# Tuning a minibinder against an RNase P protein

The surface covered by this binder ran from a helix bearing exposed hydrophobic side chains across neighbouring strands, with lysines and arginines around its rim. It belonged to the ribonuclease P protein component from Geobacteraceae. All structures and binding effects described here were inferred by computation, not observed in experiments.

Target sequence: MTCGFPKEERLLKRPDFISLSAGGKKFPSSNFLVIVRKNHLGHPRVGLTVSRKVGNAVVRNRVKRLIREFFRMNKSLFDEADHSIIAKPGASHLDFRTVSAELVKVLSRAHAKL

Starting binder, 81 residues: QEEEELLEELGEESAEEVTEAFALLVLYMYENEKEGSEDELAEKFFQSPDVQGLSDKEKRNLRLMYRLYKKYKKREEEAQQ

Computed backbone of the complex, before any changes:
């Protein structure tokens, strides 16, 4: 259960997701690709994708939980923007500390260039 | 017109499998951008094992999502000129 990740902060609709992918700025890290675009909603929106190459459903769900927990604890790093976070195969072995450190760095770079 | 027709055919709610495949396509095109055009890379991705396991409907929806992506990208490029 991801307390503090309400439906309005989720990037759920196909047109929004496609539009972000087409027009957003892309920021890679070792284990993630993060696509970001400012919005005017007064809050962030986040969509998560975990590559099937990361592992089975159990492993992929664990990675999703780590990213959701990161978002819940670090909402200020996401600002008024839409985000698509795509986990690469290397993400299967990360713990929460490593996921957090990597996402802080990539989001800091994204924020600086928006 | 075309965008509205594509959106109507595709629908608004995402099927998790097709949305995942589209995100992987975006990642693939990003990582391989020096290897060819987006159309060339997308066609290679559509022939990959990641896509061949999808149903015929899911494959059609994935291609529709890519067509929308290209239209949105063209719109972004025109707005910046």
């Amino acid at each position: 259960m991801t307390c503090g990740f309400p439906k309005e902060e989720r990037l759920l609709k196909r047109p929004d997701f496609i539009s972000l992918s087409a027009g957003g700025k892309k920021f890679p890290s070792s284990n993630f690709l993060v696509i970001v675009r400012k919005n005017h909603l007064g809050h962030p929106r986040v969509g998560l994708t975990v590559s099937r190459k990361v592992g089975n459903a159990v492993v992929r769900n664990r990675v999703k939980r780590l990213i959701r927990e990161f978002f819940r604890m670090n909402k200020s790093l996401f600002d008024e923007a839409d985000h698509s976070i795509i986990a690469k195969p290397g993400a299967s072995h990360l713990d929460f500390r490593t996921v957090s450190a990597e996402l802080v760095k990539v989001l800091s770079r994204a924020h600086a260039k928006l | 017109q075309e965008e509205e027709e594509l959106l109507e055919e595709l629908g608004e709610e995402s099927a998790e499998e097709v949305t995942e495949a589209f995100a992987l396509l975006v990642l693939y095109m990003y990582e391989n951008e020096k290897e060819g055009s987006e159309d060339e890379l997308a066609e290679k991705f559509f022939q990959s094992p990641d896509v061949q396991g999808l149903s015929d409907k899911e494959k059609r929806n994935l291609r529709l999502m890519y067509r929308l992506y290209k239209k949105y990208k063209k719109r972004e490029e025109e707005a910046q000129q």

The binder faced the target mainly with helices 2 and 5. Each mutant carried one swap and was compared with the baseline, the best design up to that point. Target residues are labelled as such, and all others are the binder's.

## 1. N61→H

N61, in helix 5, only grazed target R14. The mutant was predicted to perform much like the baseline. Histidine made the same glancing contact, so its ring apparently added little.

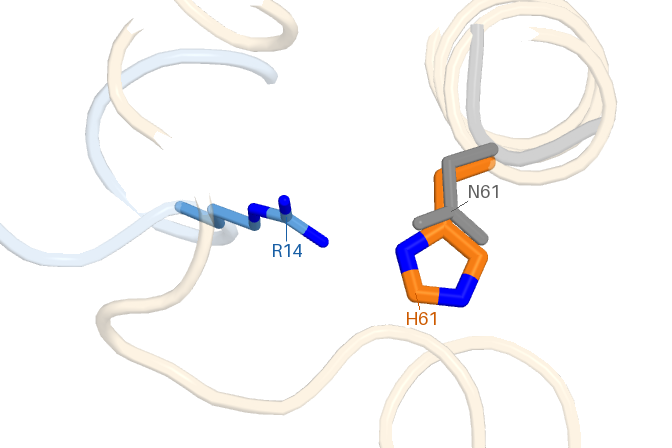
N61→H near target R14, with the old side chain gray, the new one orange and target residues blue. Throughout, dashed lines are the polar contacts of just the one model drawn; some don't hold up in repeat predictions, and the text doesn't count them.

## 2. E35→Q

E35, in helix 2, had no lasting contact with the target. After the swap, predicted affinity was roughly level with the baseline. Glutamine also stayed clear, suggesting that this charge contributed little.

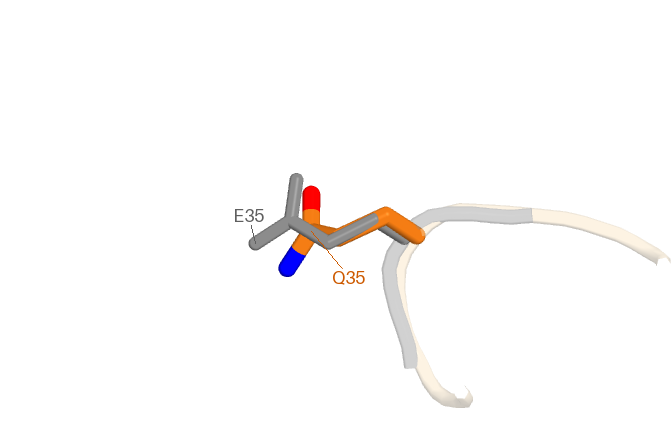
E35→Q, with no target residue near enough to draw.

## 3. E13→G

E13, in the loop before helix 2, brushed target R14. With glycine there, the modelled complex was about equally stable. The contact disappeared, but was probably too marginal to matter.

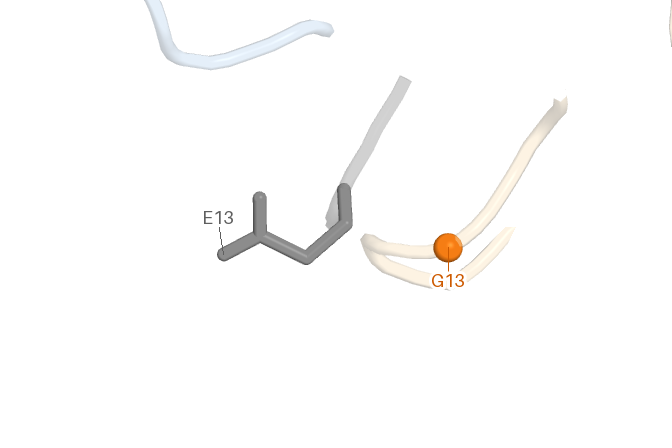
E13→G, with the old binder overlaid on the new pose and no target residue in range.

## 4. V18→Y

V18, in helix 2, made no consistent target contact. The swap was expected to make binding neither much stronger nor much weaker. Tyrosine just reached target R14, and E20 gained a hydrogen bond to the backbone of target R52, neither with evident benefit.

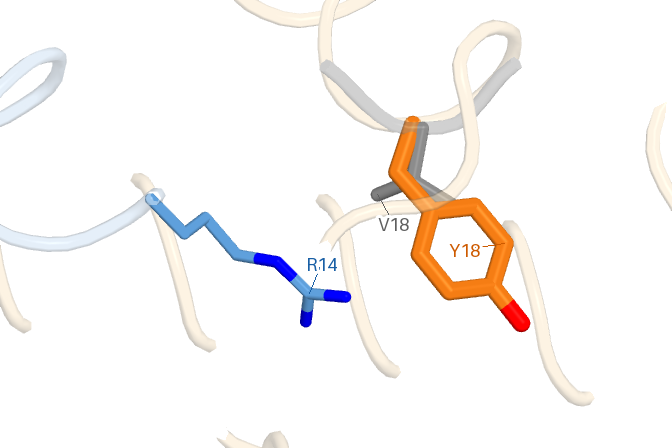
V18→Y beside target R14.

## 5. E20→D

E20, in helix 2, rested against target T49. The mutant was predicted to bind about as before. Aspartate kept both the contact and the charge, so glutamate's extra length seemed dispensable.

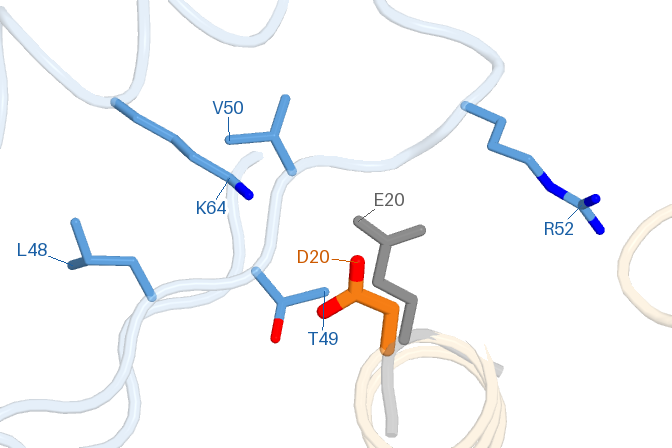
E20→D among target L48, T49, V50, R52 and K64.

## 6. E17→D

E17, also in helix 2, lightly touched target R52. When this acid was shortened, computed binding essentially stayed put. Aspartate was just as peripheral, which probably explained the tie.

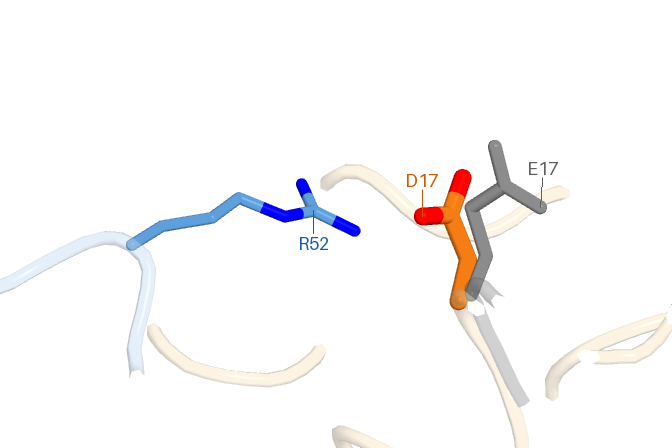
E17→D beside target R52.

## 7. E13→L

The baseline still had E13 skimming target R14. The leucine mutant matched it, more or less, in predicted binding. Leucine also skimmed that arginine, while M65 picked up target F17. As with glycine, losing the charge seemed harmless.

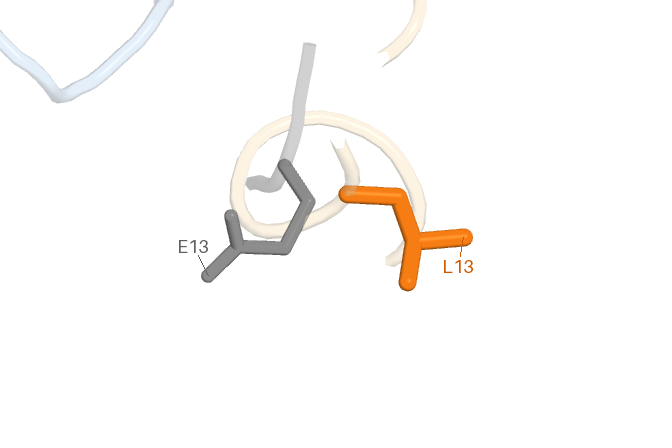
E13→L, with the old binder overlaid on the new pose and no target residue in range.

## 8. S14→N

S14, in the same loop, lay against target R14. After the swap, computed affinity was near parity with the baseline. Asparagine lost the contact, and a backbone hydrogen bond between L10 and target R14 went too. Neither appeared essential.

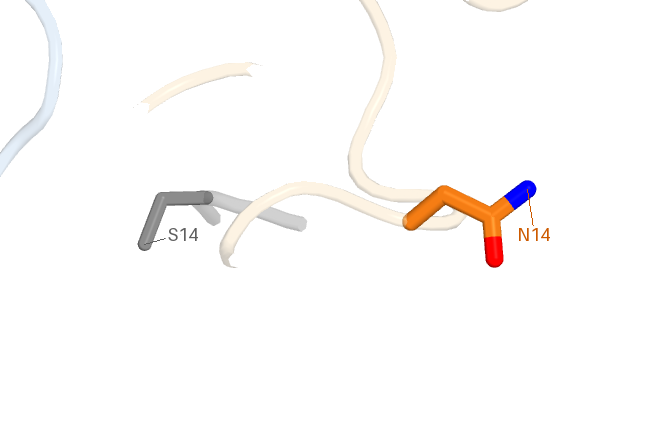
S14→N, with the old binder overlaid on the new pose and no target residue in range.

## 9. F22→K

F22, in helix 2, nestled against target F17, I18 and S21. Following the swap, the modelled complex was less stable, so F22 was kept.

Lysine held only target F17, and the backbone hydrogen bond between L10 and target R14 was lost. Since S14→N had shed that bond harmlessly, the likelier cause was trading a broad aromatic ring for a flexible, charged chain on a largely hydrophobic patch.

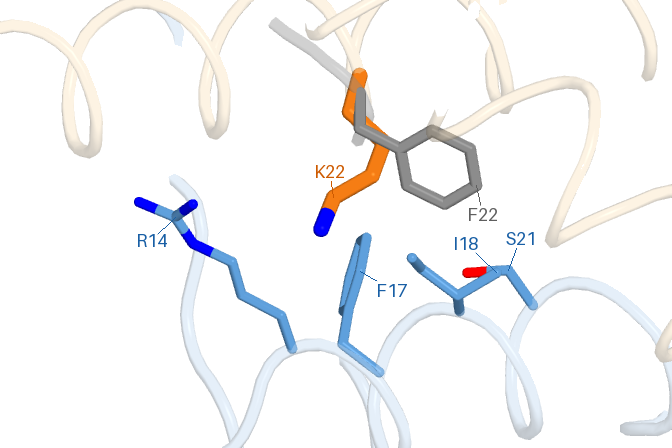
F22→K facing target R14, F17, I18 and S21.

## 10. Y69→I

Y69, in helix 5, covered target S21 and A22. The prediction gave reason to expect weaker binding from the swap, and Y69 stayed.

Isoleucine kept both contacts and added target I18. K73 settled onto target A22, while E76 left target G23. These contacts did not clearly explain the loss, though a flat ring may have covered the small target residues better than a branched chain.

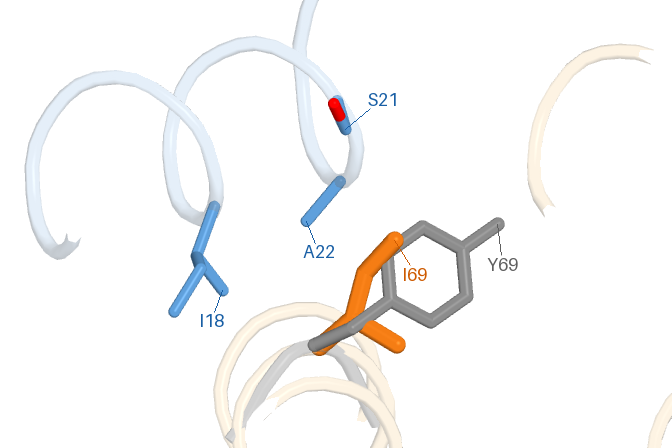
Y69→I facing target I18, S21 and A22.

## 11. K73→R

K73, a turn further along helix 5, barely reached target A22. With arginine, predicted binding was about as tight as before. The new side chain leaned more fully on that alanine, but a methyl group offered its charge no partner.

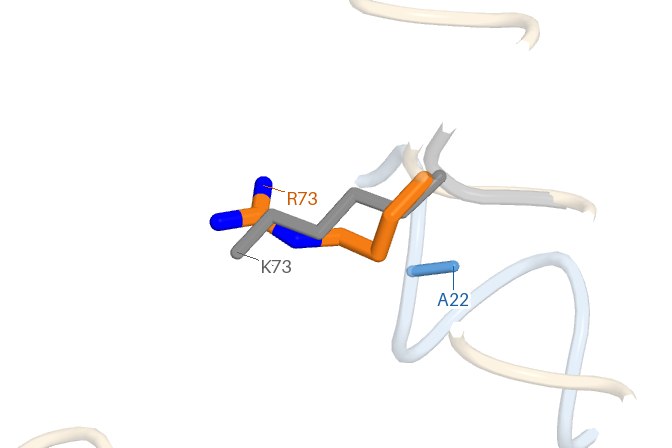
K73→R beside target A22.

## 12. L7→V

L7, in helix 1, sat against target P15. Making this swap left computed binding largely unchanged. The shorter valine only brushed the proline, suggesting that close packing here counted for little.

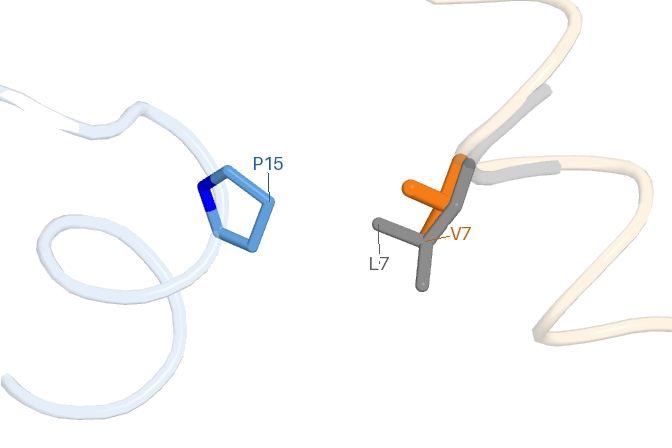
L7→V beside target P15.

## 13. T19→M

T19, in helix 2, packed against target F17. The mutant was assessed as comparable to the baseline in predicted binding. Methionine kept that contact and extended to target R14, but nonpolar contact with the arginine apparently brought no advantage.

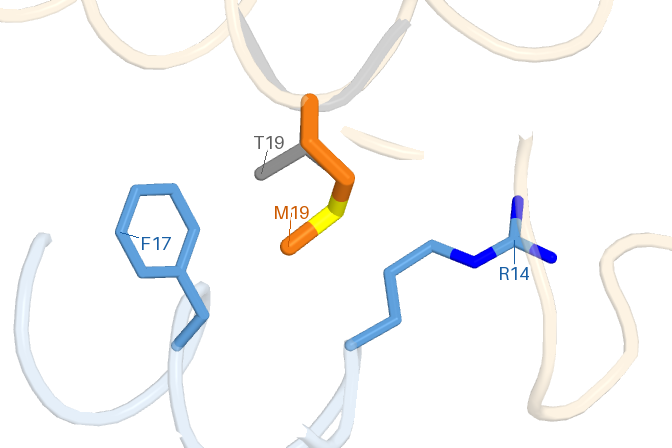
T19→M near target R14 and F17.

## 14. A15→V

A15, early in helix 2, made a faint contact with target R14. After the swap, expected affinity showed no clear gain or loss. Valine's contact was equally faint, so its added bulk seemed to go unused.

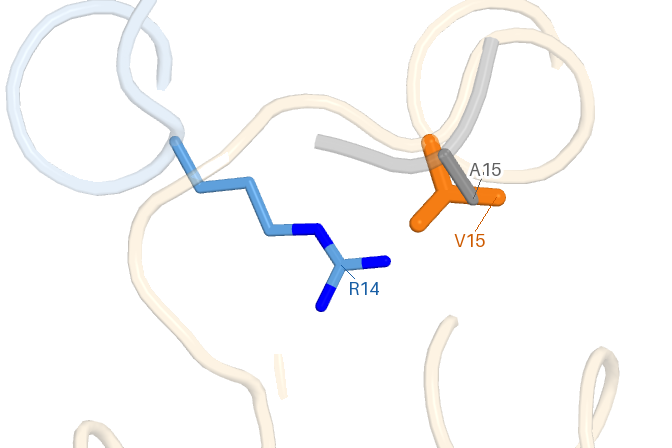
A15→V beside target R14.

## 15. E13→P

E13 still sat at the fringe of target R14. Following the swap to proline, the complex was computed to be about as stable. Proline kept the light touch. With glycine and leucine also tolerated, this position seemed indifferent to both charge and flexibility.

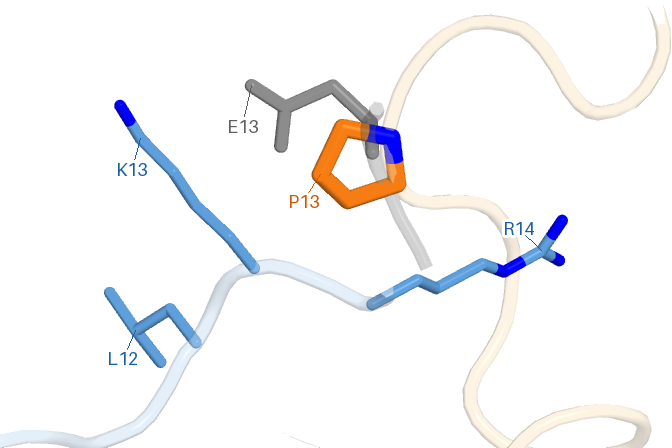
E13→P near target L12, K13 and R14.

## 16. T19→D

The baseline retained T19 against target F17. There was reason, from the prediction, to expect stronger binding with aspartate, and this mutant became the new baseline.

D19 gave up target F17 and formed a salt bridge with target R14. Elsewhere, L24 gained target K53 and V26 gained target S21, while E31 lost its salt bridge to target K88. Methionine had reached target R14 without benefit, so the gain probably came from offering the arginine an opposite charge.

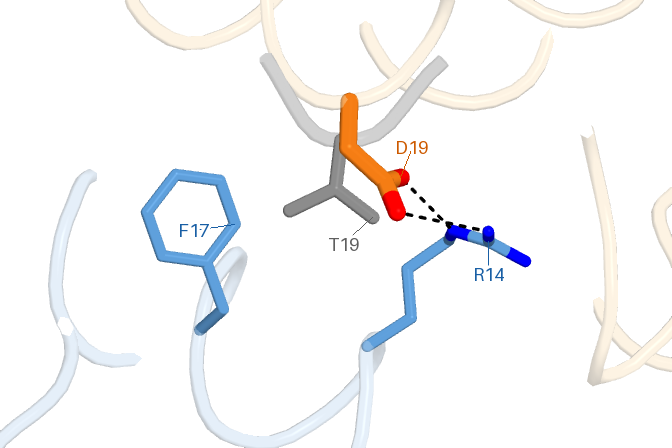
T19→D near target R14 and F17.

## 17. D19→G

D19 now formed the salt bridge with target R14. With glycine in its place, the binder was predicted to bind more loosely, so D19 was retained.

Glycine hardly touched target R14 or F17. The bridge from E31 to target K88 returned, but E17, E20 and L24 lost contact with target R52, S51 and K53, respectively. Removing the charge pair was the likely cause, and glycine may also have loosened the helix.

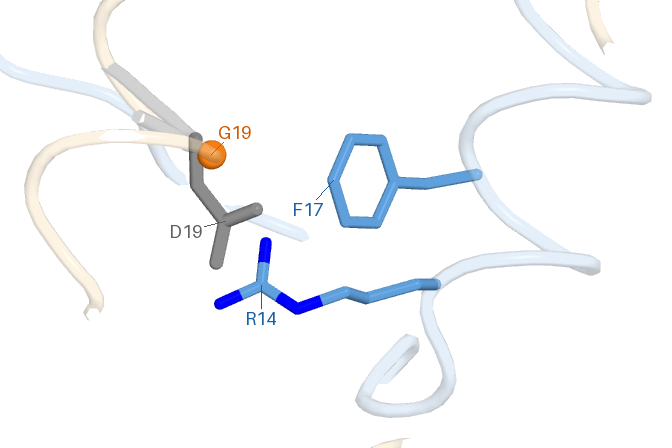
D19→G near target R14 and F17.

## 18. L68→F

L68, in helix 5, pressed against target I18. When it became phenylalanine, modelled binding held roughly steady, and the baseline stood.

The ring only grazed target I18. E4 gained target P15 and L7 gained target I18, while L10, E17 and Y72 came off target R14, R52 and P15, respectively. The extra bulk seemed to redistribute contacts without improving the fit.

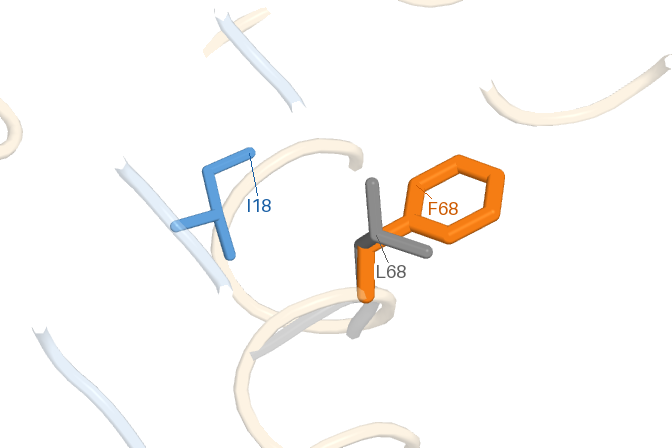
L68→F beside target I18.

## 19. A15→K

In the D19 baseline, A15 had no persistent target contact. The lysine mutant outperformed that baseline in predicted binding and was carried forward.

K15 lay against target R14, bringing like charges close together. D19 added packing against that arginine, and M65 moved from target R14 to target F17. The contacts did not fully explain the gain, since like charges normally repel. Perhaps lysine, longer than the valine tried earlier, helped position the arginine or paired with D19 one helical turn away.

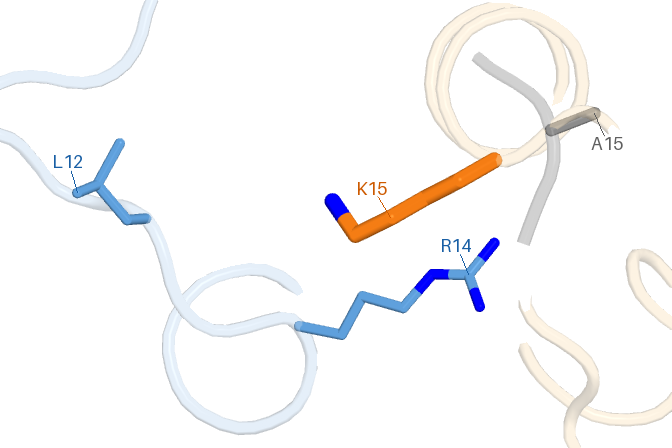
A15→K near target L12 and R14.

## The resulting design

The best design carried A15→K/T19→D. It was predicted to bind better than the starting binder, with a confidently modelled interface.

Final sequence: QEEEELLEELGEESKEEVDEAFALLVLYMYENEKEGSEDELAEKFFQSPDVQGLSDKEKRNLRLMYRLYKKYKKREEEAQQ

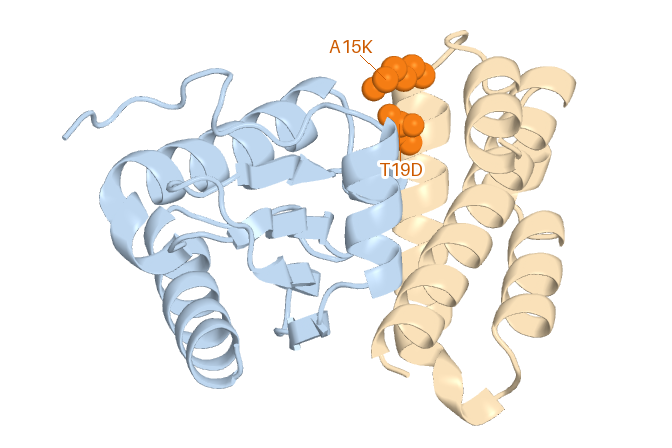
The final complex, with the target pale blue, the binder pale orange and the side chains changed from the start as orange spheres.

## What this target wants from a binder

The predictions favored aromatic side chains against the target's exposed helix: F22 over target F17, I18 and S21, and Y69 over target S21 and A22. They also favored an acid at binder position 19 to pair with target R14. Lysine at binder position 15 helped alongside D19, though it was never tried without it.

Other contacts in the final model went untested. M65 and Y72 joined the cover over target I18, while A23, L24, L27 and Y30 lay across the strands and nearby residues, including target L33, T49, S51 and I86. At the rim, E17, D50 and E76 formed salt bridges with target R52, K53 and R37, respectively.

The predictions argued against lysine at binder position 22, isoleucine at 69 and glycine at 19. The swaps tried at binder positions 7, 13, 14, 17, 18, 20, 35, 61, 68 and 73 changed little, even when they added contacts. Overall, the models favored preserving the aromatic packing and placing a negative charge within reach of target R14.